# Editing a minibinder against RpoE

The target is the RpoE protein of Limosilactobacillus equigenerosi.

Target sequence: MSTQRTIRDGLTYLIVNQHDRLIGQNLSQLHLYPGHQNYDDAYQEGCLAYAKAYQTFTQSPEDHPDHFRAYAYRQIKWALIDWLRKTKRQLDHQAASNDEVDPWLLTPDPKTDLAIANAEIQTTIAKLYYFSTPLQQQYLDLILREDLSNGEIAKRLGISRTAVYGLRRRVQEVIKYHLPELRE

Starting binder: SEEITLINFFLLFKLAKLLFTDGGKVTKEEFEKIMKQIRKTFKGLSEEEFEEYKKIMKKRFLQ

Computed backbone of the complex, before any changes:
Amino acid sequence: MSTQRTIRDGLTYLIVNQHDRLIGQNLSQLHLYPGHQNYDDAYQEGCLAYAKAYQTFTQSPEDHPDHFRAYAYRQIKWALIDWLRKTKRQLDHQAASNDEVDPWLLTPDPKTDLAIANAEIQTTIAKLYYFSTPLQQQYLDLILREDLSNGEIAKRLGISRTAVYGLRRRVQEVIKYHLPELRE
Amino acid sequence: SEEITLINFFLLFKLAKLLFTDGGKVTKEEFEKIMKQIRKTFKGLSEEEFEEYKKIMKKRFLQ
Repeated sequence: MSTQRTIRDGLTYLIVNQHDRLIGQNLSQLHLYPGHQNYDDAYQEGCLAYAKAYQTFTQSPEDHPDHFRAYAYRQIKWALIDWLRKTKRQLDHQAASNDEVDPWLLTPDPKTDLAIANAEIQTTIAKLYYFSTPLQQQYLDLILREDLSNGEIAKRLGISRTAVYGLRRRVQEVIKYHLPELRE
Repeated sequence: SEEITLINFFLLFKLAKLLFTDGGKVTKEEFEKIMKQIRKTFKGLSEEEFEEYKKIMKKRFLQ
């Protein structure tokens, strides 16, 4: 009996086959840049949309990789557009922040630890962008969203490979100075 | 959710790769160094879940 493709299978396929570029390309086309209020959620939504596309594609993605790639690109785009409309409605209706103390937060558990870790990573990325120059932020997009090689980055940014290495070093300095938890 | 954790695990790997490598192919030594850093951040992952995600990172970044 054949096993249905799962969302986890889709995320695994995204990572193993270097398809994170599809997420970055859609984010850029929709003008979702670092510093946007909900940028981190948009990236997550894009990844989940990709995984759903993997699950829903009528053929085998492995046997039809070019057709799957085109399908996934479109599905991510539509999902992000729908997500933007939902997010805009929520922001438009938000009257005031509501802070609620959850008494169960006084009891440690693994789900709370994972939620803290996930939030910490998003805060770390936000801090990295905050302390980066606009060119450094473009570099970060190409690394984190598209995982481009230094040669591809040089071509995309219109700078030399030597300049890309310099840019990498300066971003590494930002990480080492402002994000000490990553150095340990 | 589990899906969100895997996505953030992957993001953290790319961030650590940026810090600890020169942009070339990740060596076995670099990979293990990155995994040690990620273990510290994801203390809430079981050993089984961590090893599963580590396998996915190996397929992506080690040949």

All structures and outcomes here are computed predictions; none comes from an experiment.

## The interface rim

Q: What comes of changing the binder's L to N at position 11, Q to K at 37 and K to L at 59?

A: The mutant ranks lower than the starting design, which stays the parent, the best design so far. Binder N11 keeps L11's contact with target I125 but loses target Y43, while the other positions keep their partners. Reduced packing may contribute, though no edit is isolated.

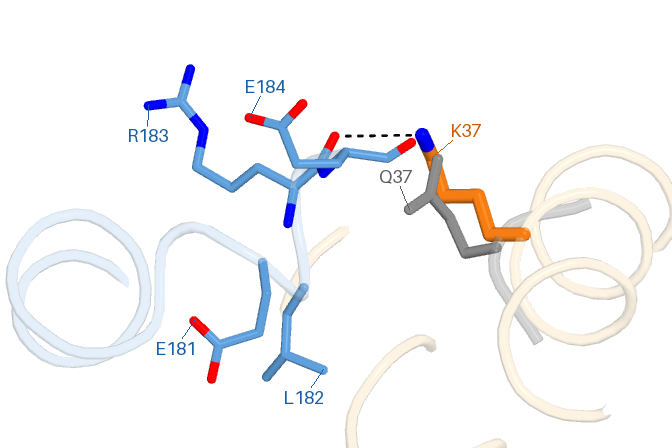
Q to K at 37 near target E184, with the old side chain gray, the new orange and target residues blue. Here and below, any dashes link polar atoms that lie close in one sampled model; the description keeps to bonds found in a majority of the models.

Q: What about T to V at position 21, K to R at 40 and R to V at 60?

A: This underperforms in silico. Valine cannot make binder R60's salt bridges with target D20 and D147, or binder T21's side-chain hydrogen bond to target R168. Position 40 also loses its bond to the target backbone.

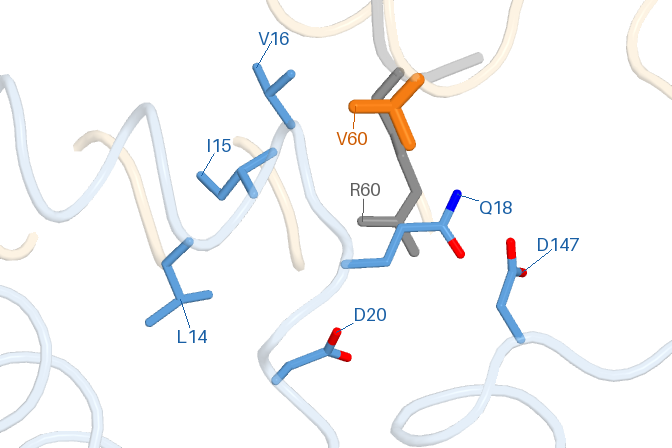
R to V at 60, with target I15, D20 and D147.

Q: How do A to Y at position 16 and F to R at 20 fare?

A: They outperform the parent in silico and are carried forward. Binder Y16 reaches target L182, where alanine had no lasting contact. Binder R20 replaces a glancing contact with a hydrogen bond to target E184's backbone, as binder Q37 loses its own. Either edit could explain the gain.

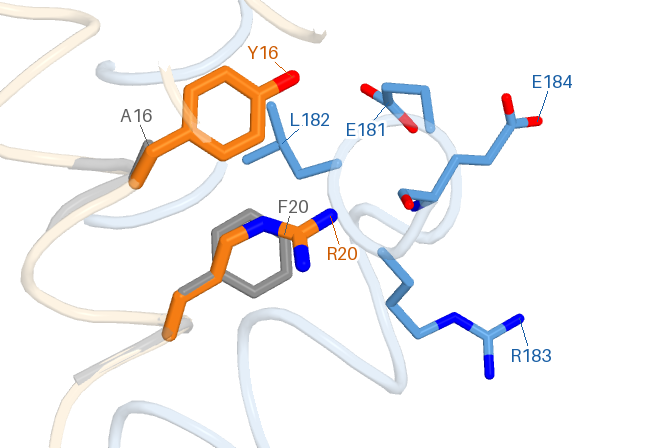
A to Y at 16 and F to R at 20, with target L182 and E184.

Q: And T to I at position 41 with R to K at 60?

A: The pair is predicted to be harmful. Position 41 loses its packing against target I121. Binder K60 still pairs with target D147 but gives up target D20, Q18 and the I15 backbone bond, suggesting that charge alone cannot replace arginine's broad, branched tip.

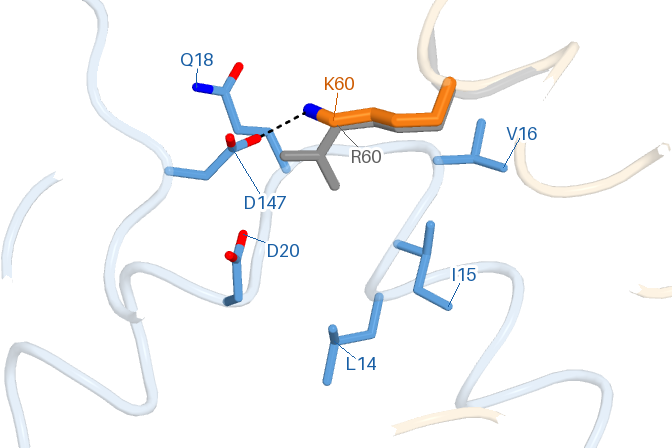
R to K at 60, with target I15, D20 and D147.

## The first helix and the loops

Q: What follows from K to Y at position 17, L to F at 18 and L to Y at 45?

A: The mutant ranks far lower. Binder Y17 loses the salt bridge to target D147, binder F18 loses a backbone hydrogen bond to target Q172, and binder Y45 shifts from target L114 to A117 and I121. The rings may be too bulky for the original fit.

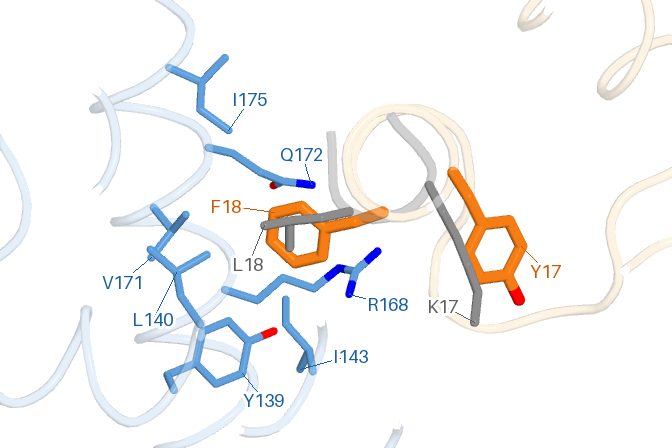
K to Y at 17 and L to F at 18, with target Y139, R168 and Q172.

Q: What if L to N at position 11 accompanies F to Y at 42?

A: It ranks about level, and the parent stays. Binder N11 again loses target Y43. Binder Y42 adds packing against target L114 and a hydrogen bond to target N118, while binder N8 loses its hydrogen bonds. Gains and losses may cancel.

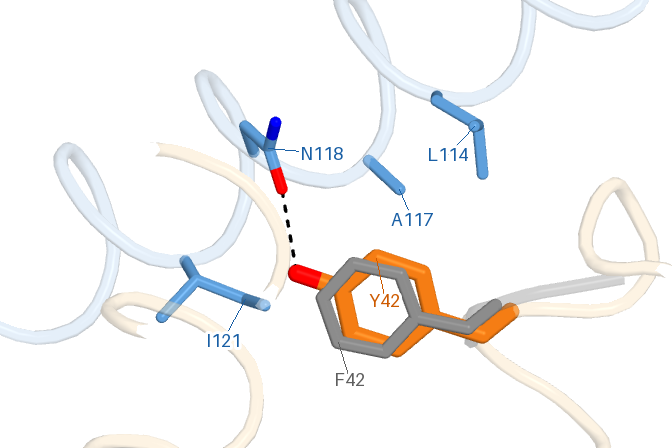
F to Y at 42, with target L114, N118 and I121.

Q: How about I to V at position 4, F to L at 10 and K to R at 14?

A: This mutant is inferior by the score. The smaller binder V4 only grazes target Q44 and N118, and binder L10 leaves target D20. Binder R14 gains a salt bridge to target D147 but drops the hydrogen bond to target Y43.

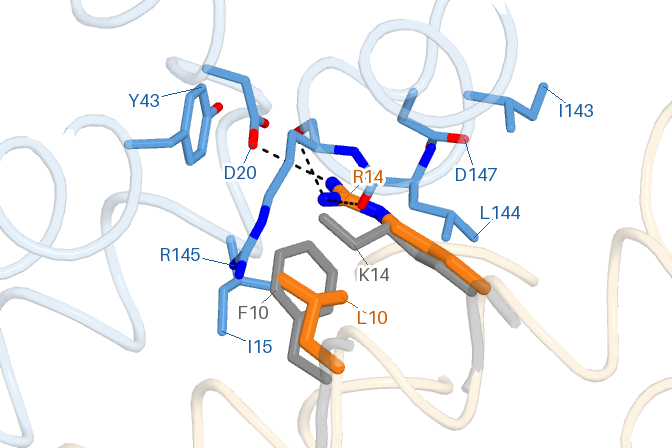
F to L at 10 and K to R at 14, with target D20, Y43 and D147.

Q: What happens with K to V at position 14, L to E at 15 and F to K at 61?

A: The design underperforms severely in silico and cannot be placed reliably on the target. Plausibly, valine forfeits the salt bridge to target D20, while glutamate puts a charge where leucine met the hydrophobic target L182.

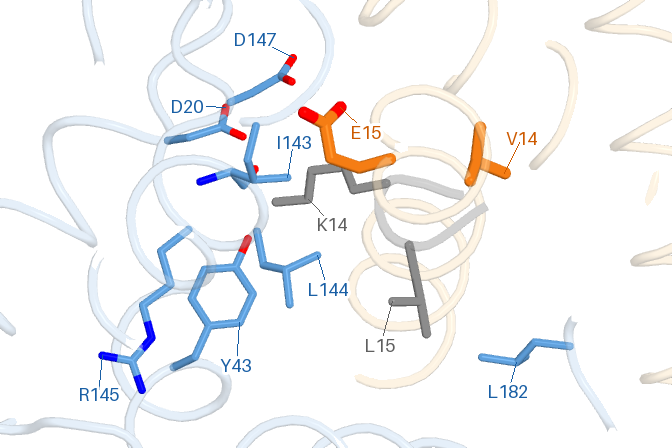
K to V at 14 and L to E at 15, laid onto the parent's pose near target D20 and L182.

Q: Where does K to R at position 14 with T to Y at 21 rank?

A: Lower than the parent. Here binder R14 keeps target Y43 but loses the salt bridge to target D20. Binder Y21 retains only its backbone bond to target R168, so threonine's compact hydroxyl group may suit this loop better.

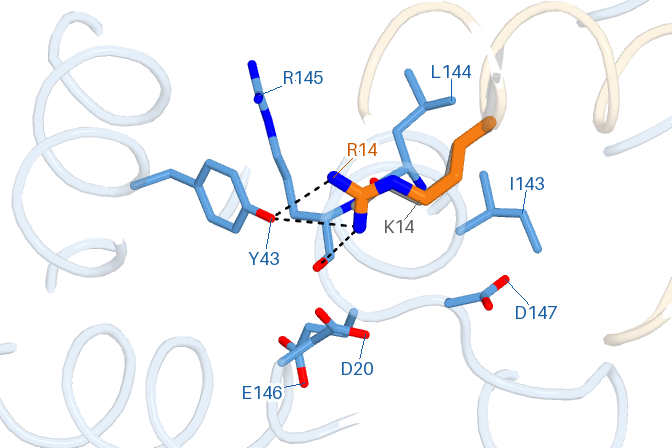
K to R at 14, with target D20, Y43 and L144.

Q: What do G to N at position 44 and L to K at 45 do?

A: They are predicted to be harmful. Binder N44 finds no stable partner. Binder K45 abandons leucine's packing against target L114 and lies near target R8, where the positive charges probably repel.

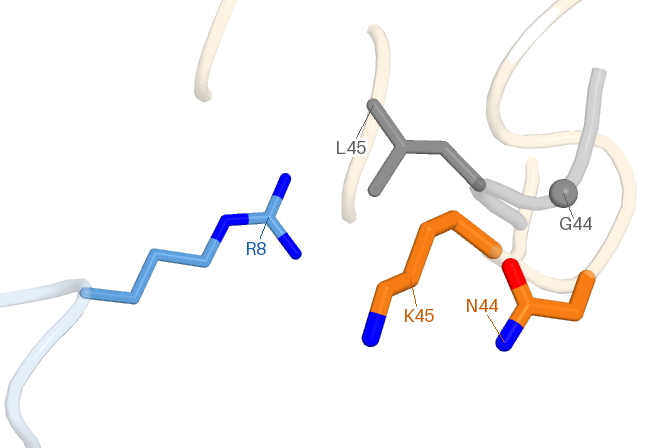
G to N at 44 and L to K at 45, with target R8 and the old binder laid onto the new pose.

Q: And F to K at position 10, K to H at 14 and Q to A at 37?

A: These are predicted to be harmless, but are not kept. Binder K10 takes over K14's bonds to target D20 and Y43, apparently compensating from one helical turn away. Binder H14 rests against target D147, and position 37 leaves target E184.

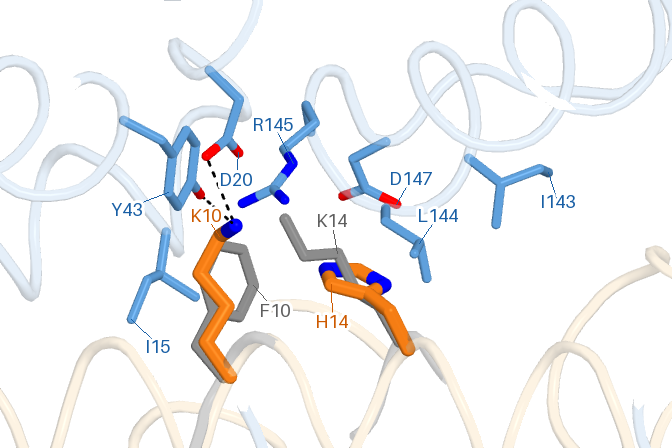
F to K at 10 and K to H at 14, with target D20, Y43 and D147.

Q: How does L to Q at position 19 with F to N at 42 compare?

A: It is inferior by the score. Binder Q19 trades contact with target K176 for a hydrogen bond to target L182's backbone. Binder N42 and T41 both lose target I121, so reduced hydrophobic cover is a plausible cause.

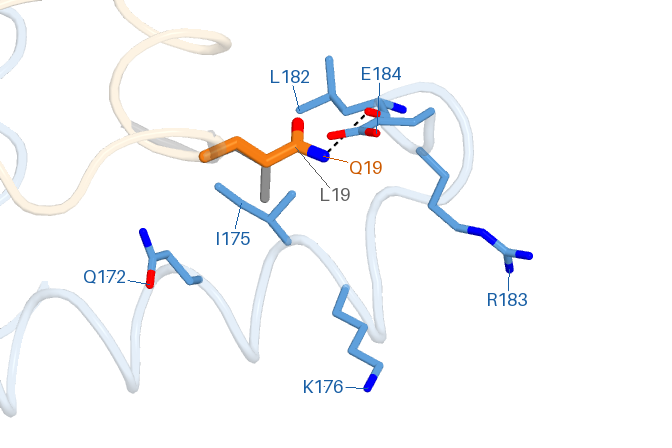
L to Q at 19, with target I175, K176 and L182.

## Around the target's N-terminal helices

Q: What of L to F at position 6, Q to E at 37 and Y to L at 53?

A: The ranking is essentially unchanged, and the parent stays. Binder F6 extends from target L11 and I15 to R8 and T12, without evident benefit. Binder E37 and L53 only brush the target.

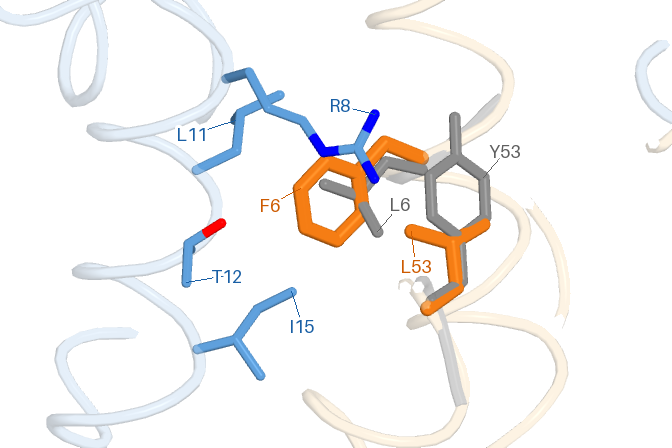
L to F at 6 and Y to L at 53, with target R8, L11, T12 and I15.

Q: How do E to F at position 3 and K to N at 43 perform?

A: They roughly match the parent in silico and are not retained. Binder F3 adds target C47 and A51, but binder L11 and K14 lose target Y43. Position 43 makes no lasting contact either way.

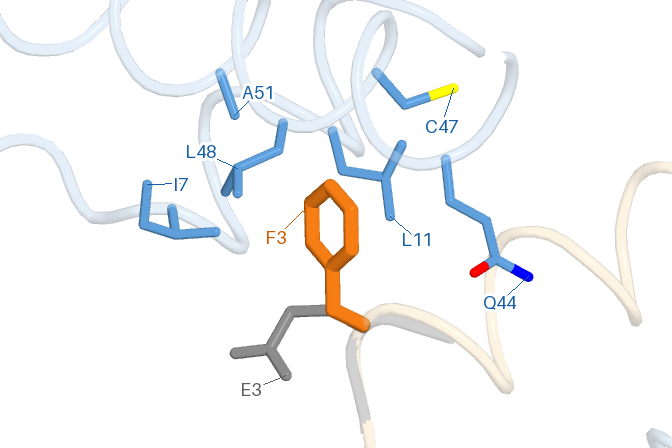
E to F at 3, with target C47, L48 and A51.

Q: What results from N to D at position 8, L to A at 12 and R to K at 60?

A: The mutant ranks far lower. Binder D8 moves a hydrogen bond from target Q122 to Q44 and leaves target I121, which the smaller binder A12 still touches. Binder K60 again loses target Q18 and D20. These contacts do not fully explain so large a drop.

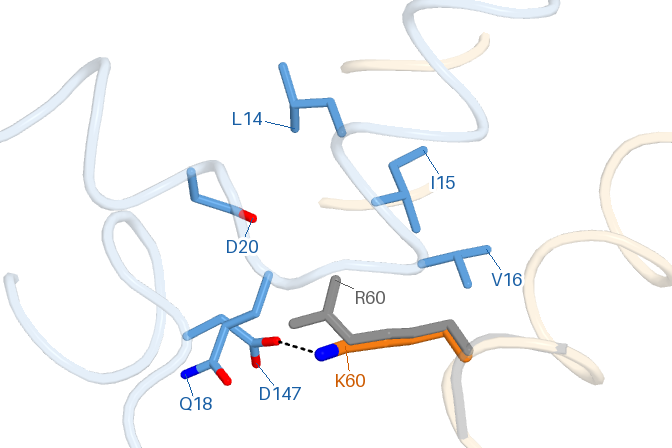
R to K at 60, with target I15, Q18, D20 and D147.

Q: What about I to M at position 7, N to W at 8 and G to F at 44?

A: The combination underperforms in silico. Binder W8 spreads onto target D40 and Q44, and binder F44 settles against target D113 and L114. However, binder M7 loses target Y43 and L48, and the hydrogen bond to target Q122 disappears. Added bulk may disturb the helix's seating.

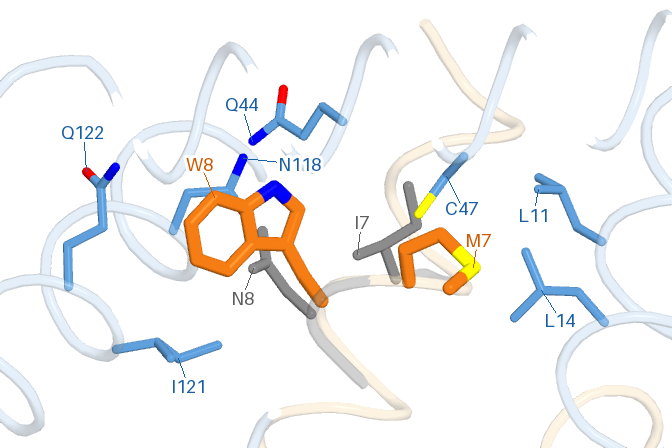
I to M at 7 and N to W at 8, with target C47, N118 and Q122.

Q: How do F to Y at position 10, K to E at 59 and F to Y at 61 fare?

A: They are predicted to be helpful and join the parent. Binder Y10 keeps its packing and hydrogen-bonds to target D20, although binder R60 loses its salt bridge there. Binder Y61 bonds to target D147, which phenylalanine only grazed, and binder E59 still touches target V16. Hydroxyls meeting carboxylates may explain the gain, though no edit is tested alone.

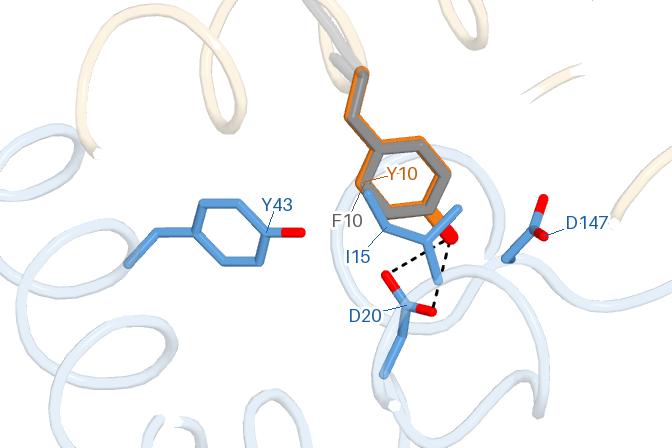
F to Y at 10, with target I15 and D20.

Q: And E to D at position 2, K to Y at 40 and G to M at 44?

A: The mutant ranks alongside the parent, which stays. The shorter binder D2 loses the salt bridge to target R8, and binder Y40 finds no partner. Binder M44 gains packing against target D113 and L114, perhaps offsetting the loss.

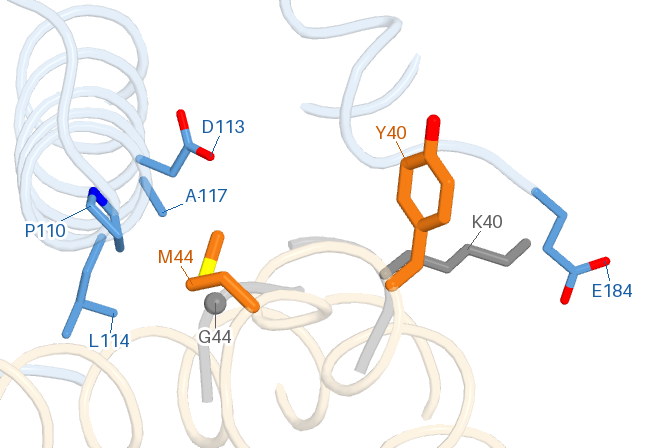
K to Y at 40 and G to M at 44, with target D113, L114 and E184.

## The whole interface

The best design ranks far above the start, with a confidently predicted interface, and carries Y16, R20, Y10, E59 and Y61: SEEITLINFYLLFKLYKLLRTDGGKVTKEEFEKIMKQIRKTFKGLSEEEFEEYKKIMKERYLQ

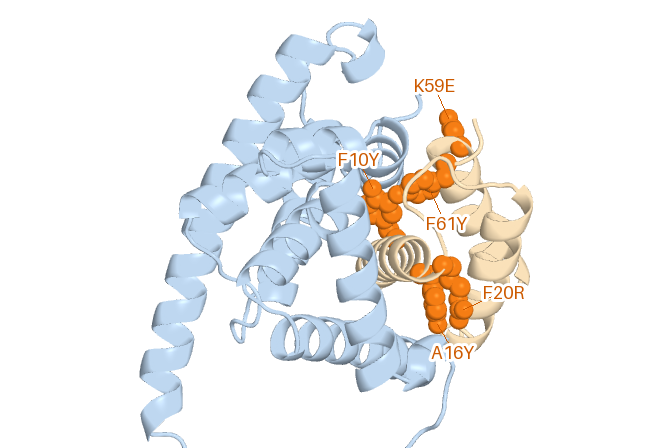
The final complex, with the target pale blue, the binder pale orange and side chains changed from the start as orange spheres.

The predictions favor a binder whose first helix carries the interface. Its aliphatic I7 fits against target Y43 and L48, and its L15, L18 and L19 cover target Y139, I175 and L182. Hydrophobic binder F42 and L45 cover target L114, A117 and I121.

Around acidic target D20 and D147, they favor cations and hydrogen-bond donors: binder K14, R60, Y10 and Y61. They also favor small polar residues at binder positions 8 and 21, and the binder pair Y16 and R20 near the target's C-terminus.

Binder positions 3, 6 and 37 appear tolerant. Since edits came in groups, the cautions are inferences: avoid replacing binder R60, putting polar or charged residues at 15, 42 or 45, and placing large rings at 8, 17, 18 or 21.